Client: Which residue stands out at this site?

Consultant: A helix-borne glutamate, which the nanobody's CDR3 loop meets with both side chains and backbone. The target is a DNA-binding XRE family transcriptional regulator from Oscillospiraceae.

Client: Here is the target: MRGDRLADLRKDKGLTQQDLANELNISYHTISSYETNRSNPDDEMKIKIARIFDVTLDYLLGLIDEQVSFRRDNPVDLTEEGLIRAISEKHRELGEYMELLREVHKSKE

And the starting nanobody: QVQLVESGGGLVQAGDSLTLSCAASGRQFSAYSMGWFRQHPGKEREFVASIDSNDGRTYYADSVKGRFTISRDDVKNMVYLQMNSLKPEDTAVYYCAASLITYGAVSESDFSYWGQGTQVTVSS

Modelled complex:
């Protein structure tokens, strides 16, 4: 598991190592060892960590670099308002990729 | 650490309504999914309702769906359970619970912090 990603996710959520240790019912030292890659959690612990931070196991393990929500917990609301909201979110996501593409193009100059 | 204190329990008659409250103390209340469980005499605790920390999506046990409503106030650090159309089978000790799991916390094992419980008794 990428311990650096665990540390970043914990800090982004405003949690101390002790906060996370209490939640997982493990010691502070064990959290510190995960975050410094001195030890690795088992699969059940990895799943719980992914649920706490709403990330994929692929992200935690370093297989992908994008933080993708593991949960698809907002099914598309088929009302007009819900569809407009979903379209707006997809449009924002597209804009982020278009900005990345512009940066890649600049680096080729 | 999160500390949880339930209140609002009591004796009511079948068909009555009752609101349970849970006061939460500790860091980062908005980061916690919150839930209500209940324990009938001589039985294990059972899930009643939960509300996600992220988007406030709610989950209910089938036995209470349509009658109970969970809500939260992140400014006051409060969780509520509105209980309508109470039945004698709703008689139990009700526990407030908290978890850092972002979504879909519905199992007892998903929750790490628990209150001491408040008694609800529904007489026929």
């Amino acid at each position: 598991m990428r311990g650096d990603r665990l540390a970043d996710l914990r800090k982004d959520k405003g949690l101390t190592q002790q906060d996370l240790a209490n939640e997982l019912n493990i010691s502070y030292h064990t959290i510190s060892s995960y975050e410094t890659n001195r030890s690795n959690p088992d699969d059940e612990m990895k799943i719980k960590i992914a649920r706490i931070f709403d990330v994929t196991l692929d992200y935690l393990l370093g297989l992908i670099d994008e933080q993708v929500s593991f949960r698809r917990d907002n099914p598309v609301d088929l009302t007009e308002e819900g569809l407009i909201r979903a379209i707006s979110e997809k449009h924002r996501e597209l804009g982020e990729y278009m900005e990345l593409l512009r940066e890649v193009h600049k680096s080729k100059e | 650490q999160v500390q949880l204190v339930e209140s609002g329990g009591g004796l009511v008659q079948a068909g009555d309504s009752l609101t349970l409250s849970c006061a939460a103390s500790g860091r980062q209340f908005s980061a916690y999914s919150m839930g209500w469980f209940r324990q009938h005499p001589g039985k294990e605790r059972e899930f009643v309702a939960s509300i996600d920390s992220n988007d406030g999506r709610t989950y209910y046990a089938d036995s209470v769906k349509g009658r109970f409503t969970i809500s939260r106030d992140d400014v006051k650090n409060m969780v509520y359970l509105q209980m309508n159309s109470l039945k004698p089978e709703d008689t139990a000790v009700y526990y407030c619970a908290a978890s850092l799991i972002t979504y879909g916390a519905v199992s007892e094992s998903d929750f790490s912090y628990w209150g001491q419980g408040t008694q609800v008794t529904v007489s026929s």

Consultant: Numbering runs sequentially along each chain, not by an antibody scheme, and all mutations are in the binder. Every structure and outcome here is computed, with no assay behind it.

Client: In round one, do T102A and Y103W together do anything to binding?

Consultant: Yes, they are predicted to strengthen it, and they become the current lead. Ala102 keeps the backbone hydrogen bond to the target's Arg51 but gives up threonine's contacts with Lys13, Ile52 and Asp54. Trp103, like the tyrosine, lies against the target's Asp54, Phe70 and Arg71, and adds a hydrogen bond to Asp54. The larger ring may suit that patch, but neither mutation can take sole credit.

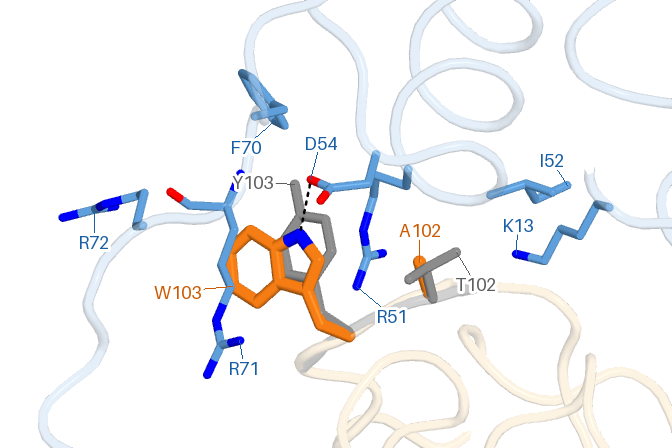
T102A and Y103W near target Arg51, Asp54, Phe70 and Arg71, with old side chains gray, new ones orange and target residues blue. Only one of the repeated predictions is pictured each time, with dashes for its possible hydrogen bonds; some don't hold up in repeat predictions, and the text doesn't count them.

Client: Does R57T bind less or more avidly than the current lead?

Consultant: About equally, as modelled, so the lead stands. In CDR2, a like-charge encounter with the target's Arg71 becomes a hydrogen bond. That sounds favorable, and the contacts don't explain the lack of gain.

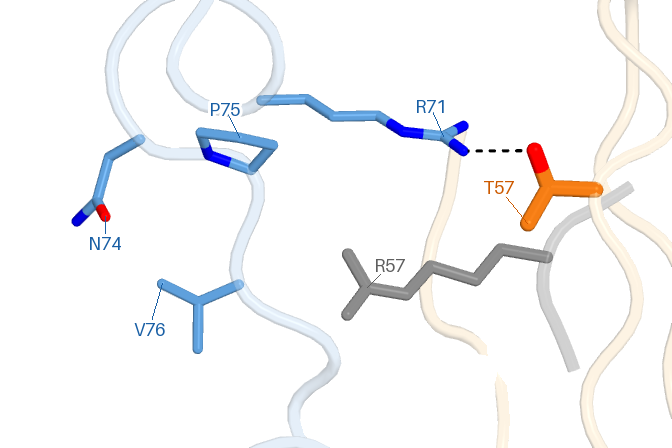
R57T beside target Arg71.

Client: Is L100T an upgrade?

Consultant: No, a large predicted downgrade. Leu100 in CDR3 nestles against the target's Leu15, Glu23 and Ile52, while its backbone hydrogen-bonds to Lys13 and Glu23. Threonine yields no reliable pose, probably being too short and polar for this largely greasy spot.

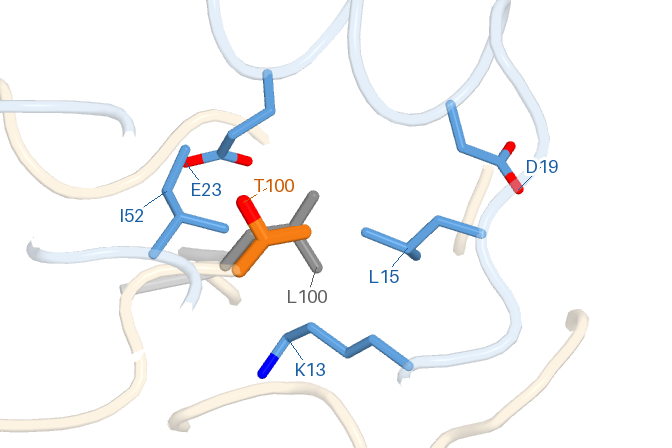
L100T with target Leu15, Glu23 and Ile52.

Client: Any binding penalty from S99E with D110N?

Consultant: Yes, a heavy predicted one, leaving the binder's placement uncertain. Ser99 hydrogen-bonds to the target's Glu23, and Asp110 forms a salt bridge with its Arg51. The pair puts an acid beside an acid and removes the bridging charge; either could be responsible.

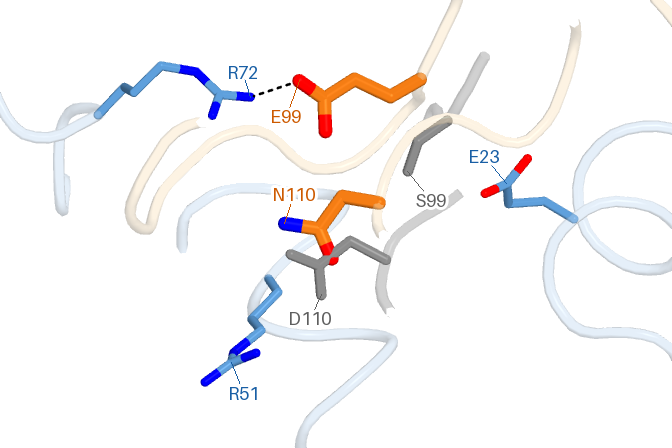
S99E and D110N with target Glu23 and Arg51.

Client: Would you expect D110Y to help the binder engage?

Consultant: No, it should hinder engagement badly. The salt bridge to the target's Arg51 disappears, and the tyrosine only grazes Glu23. That suggests the negative charge matters.

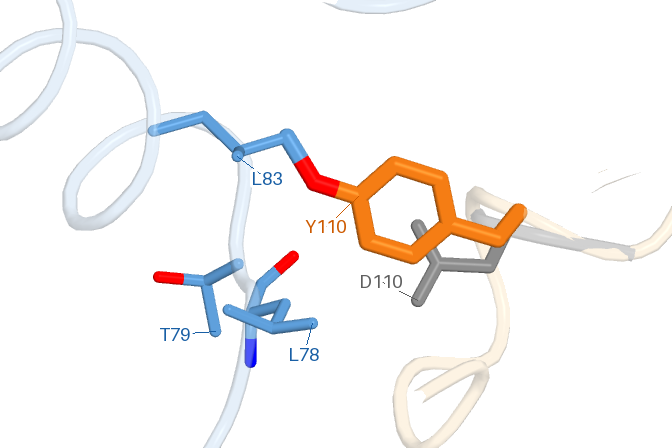
D110Y with target Leu78, Thr79 and Leu83, the old binder overlaid on the new pose.

Client: Does L100N do anything to binding?

Consultant: Yes, it sharply weakens predicted binding, and no dependable pose emerges. Asparagine is near leucine's size, but its polar amide is presumably a poor partner for the target's Leu15 and Ile52.

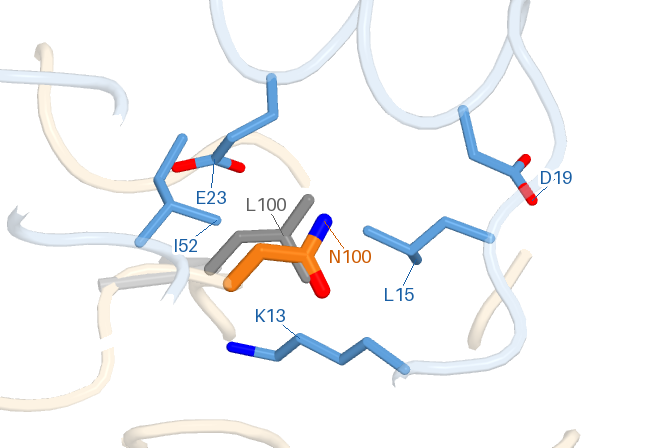
L100N with target Leu15, Glu23 and Ile52.

Client: Does Y113P bind less or more avidly?

Consultant: Far less avidly, by prediction. Tyr113 only brushes the target's Asn22 and Glu23, yet with proline the complex is no longer well defined. Losing the ring or constraining the backbone may distort CDR3.

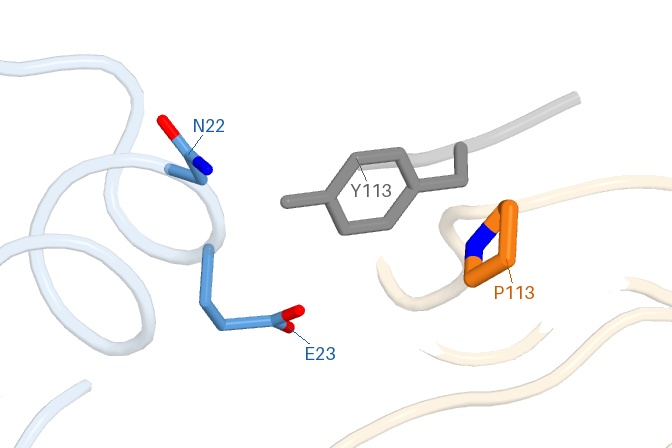
Y113P near target Asn22 and Glu23.

Client: Is Y113F an upgrade?

Consultant: Yes, a predicted upgrade, and it joins the current lead. The glancing contact becomes proper packing against the target's Asn22 and Glu23. Shedding the hydroxyl plausibly lets the ring settle closer.

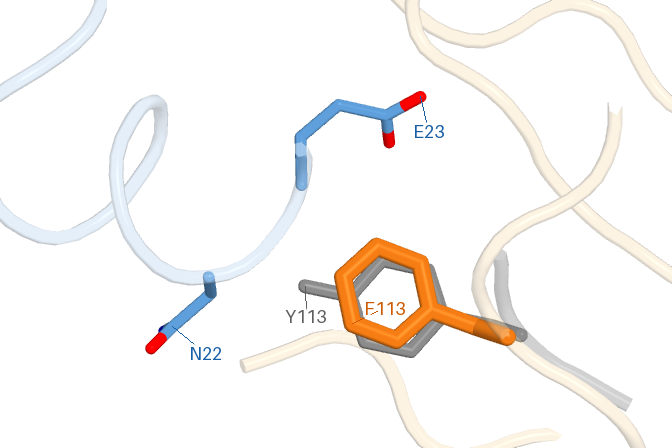
Y113F near target Asn22 and Glu23.

Client: Any penalty from L100N on this new lead?

Consultant: Yes, again a severe predicted penalty, with no trustworthy pose. Phe113 apparently cannot make up for leucine's packing on the target's Leu15, Glu23 and Ile52.

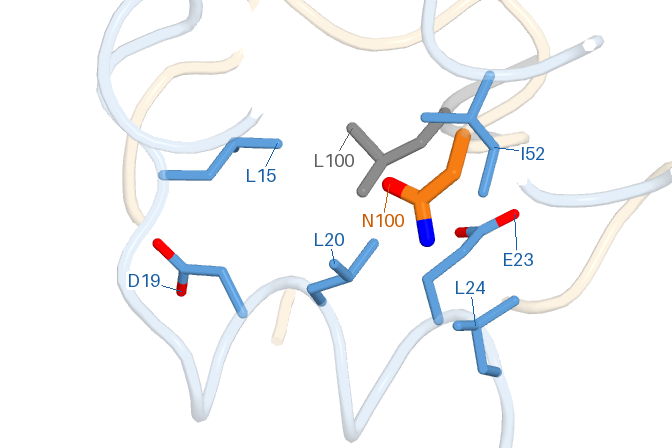
L100N overlaid on the earlier pose, with target Leu15, Glu23 and Ile52.

Client: Would you expect L100V to help?

Consultant: No, it should hinder engagement greatly, and the binder finds no convincing position. Valine is hydrophobic but a carbon shorter, so reaching the target's Leu15 and Ile52 seems to matter too.

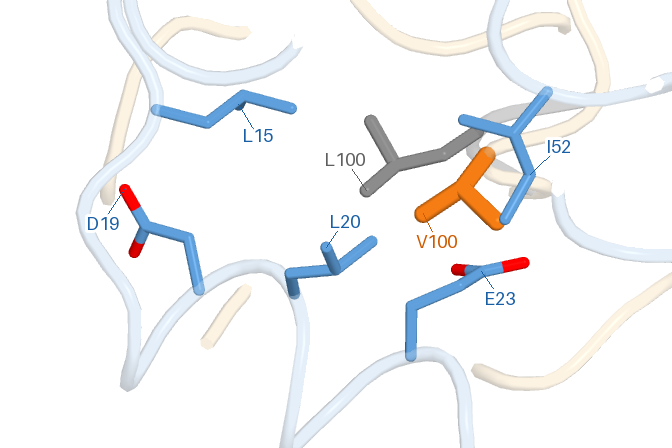
L100V overlaid on the earlier pose, with target Leu15 and Ile52.

Client: Does D110W do anything to binding?

Consultant: Yes, predicted binding falls a long way. Tryptophan rests against the target's Lys48 and Arg51, but the salt bridge goes. The binder's Tyr59 also loses a hydrogen bond to target Arg71, and its Phe113 stops packing on Glu23. As with tyrosine, a ring seems no substitute for the charge.

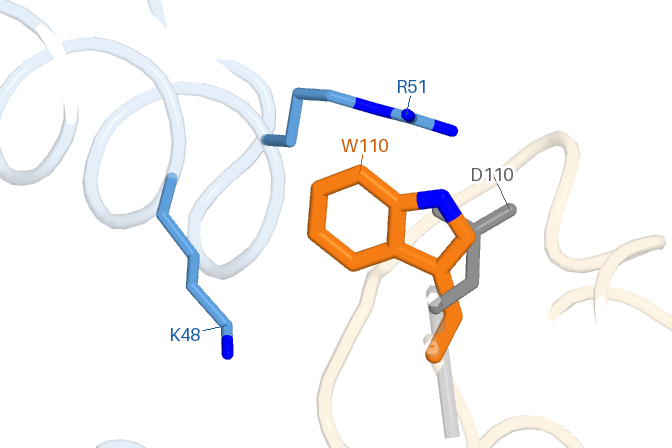
D110W with target Lys48 and Arg51.

Client: Does Q28R bind less or more avidly?

Consultant: Less avidly in the prediction, a plain loss without a collapse. Gln28 in CDR1 sits against the target's Gly14 and hydrogen-bonds to its backbone. Arginine touches Gly14 and Leu15 but lacks that bond, which may be the cost.

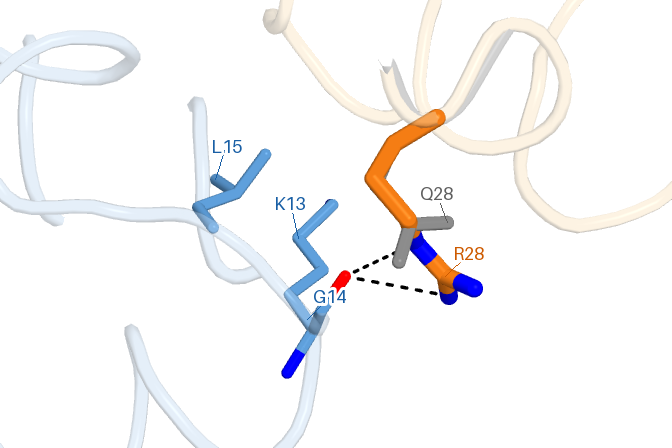
Q28R with target Gly14 and Leu15.

Client: Is L100F an upgrade?

Consultant: No, a steep computed downgrade, with the docking left unresolved. A rigid ring is probably the wrong size or shape for leucine's space among the target's Leu15, Glu23 and Ile52.

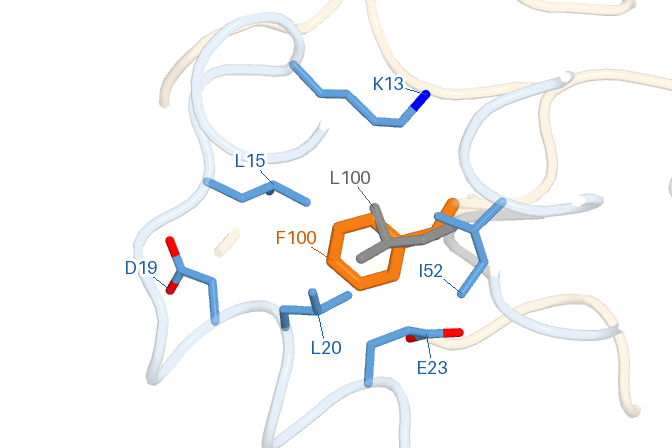
L100F with target Leu15, Glu23 and Ile52.

Client: Any penalty from R27Y with Q28Y?

Consultant: Yes, a large predicted penalty, and no credible pose. In the lead, both residues hydrogen-bond to the backbone of the target's Gly14, and Arg27 forms a salt bridge with its Asp19. Tyrosines cannot supply that charge, though the blame can't be divided between them.

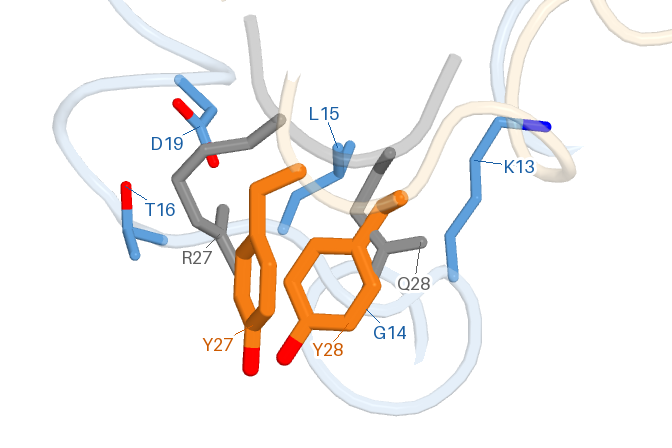
R27Y and Q28Y with target Gly14 and Asp19.

Client: Would you expect L100K to help?

Consultant: No, it should hinder engagement severely, with no settled pose. Although the target's Glu23 is close, lysine would likely push a charge toward Leu15 and Ile52, where leucine offers plain hydrocarbon.

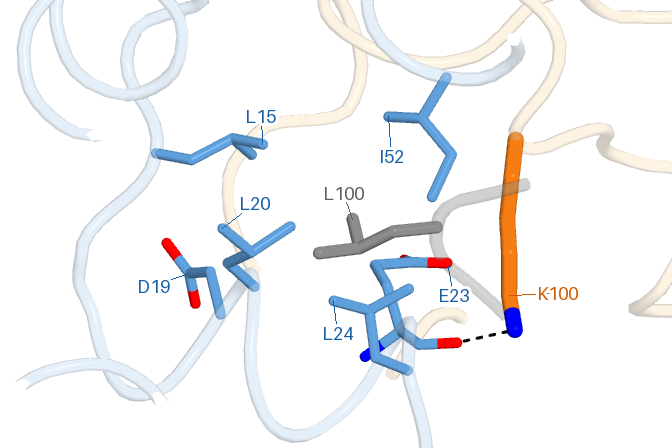
L100K with target Leu15, Glu23 and Ile52.

Client: Does S99K do anything to binding?

Consultant: Yes, it greatly weakens modelled binding and leaves the pose in doubt. Lysine might look a natural partner for the target's Glu23, but serine's short-range hydrogen bond suggests little room for a long side chain.

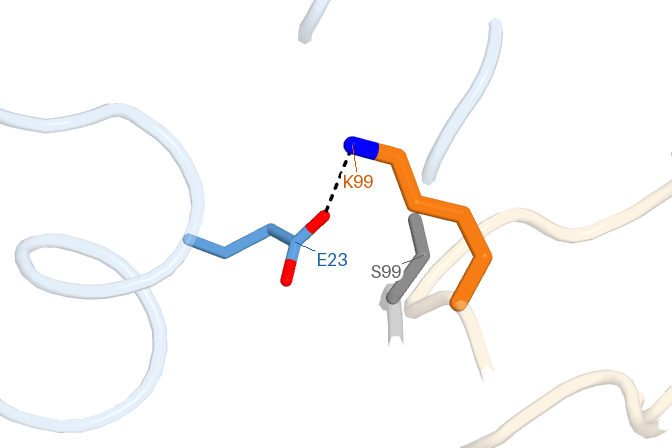
S99K beside target Glu23.

Client: With S53W and S112H, is binding less or more avid?

Consultant: Much less avid, as predicted, with no well-supported complex. Ser53 in CDR2 just skims the target's Lys13, whereas Ser112 in CDR3 fits against Glu23 and hydrogen-bonds to its side chain and backbone. Crowding is plausible, but either replacement could be the cause.

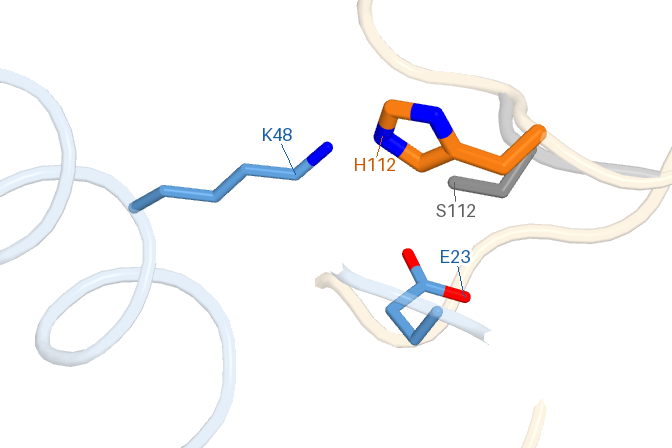
S112H overlaid on the earlier pose, with target Glu23 and Lys48.

Client: Is S99T an upgrade?

Consultant: Yes, a predicted upgrade, and it is kept. Threonine preserves serine's hydrogen bond to the target's Glu23. Its methyl might steady the loop, but the contacts alone don't explain the gain.

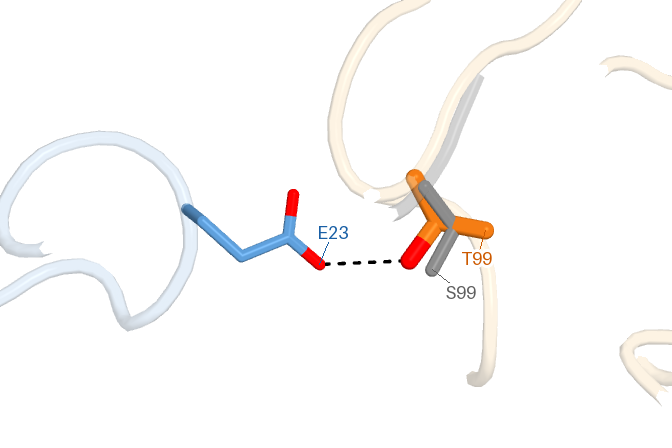
S99T beside target Glu23.

Client: Which design comes out best overall?

Consultant: The one carrying S99T, T102A, Y103W and Y113F, predicted to bind far better than the start, with a confidently modelled interface.

Its sequence is: QVQLVESGGGLVQAGDSLTLSCAASGRQFSAYSMGWFRQHPGKEREFVASIDSNDGRTYYADSVKGRFTISRDDVKNMVYLQMNSLKPEDTAVYYCAATLIAWGAVSESDFSFWGQGTQVTVSS

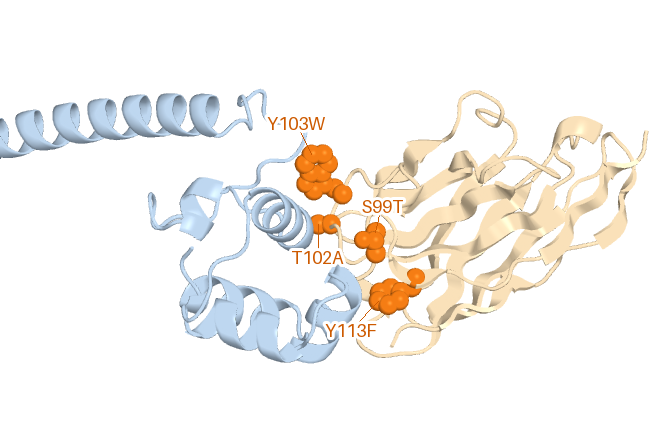
The whole final complex, target pale blue and binder pale orange, with side chains that differ from the start as orange spheres.

Client: So what does this target want from a binder?

Consultant: The predictions favor an interface carried mainly by CDR3. Keep leucine at binder position 100, against the target's Leu15, Leu20, Glu23 and Ile52. Surround that Glu23 with small hydroxyl side chains, Thr99 and Ser112, plus the ring of Phe113. Keep Asp110 opposite the target's Arg51. Ala102 and Trp103 are favored as a pair, with the tryptophan on the target's Asp54, Phe70 and Arg71.

In CDR1, the predictions favor keeping Arg27 for the target's Asp19 and Gln28 for its Gly14. In CDR2, Asp52 and Asp55 form salt bridges with target Arg71, though neither is varied here, and position 57 accepts arginine or threonine.

They argue against shorter, polar, charged or aromatic replacements at 100, long charged side chains at 99, aromatic rings at 110 and proline at 113.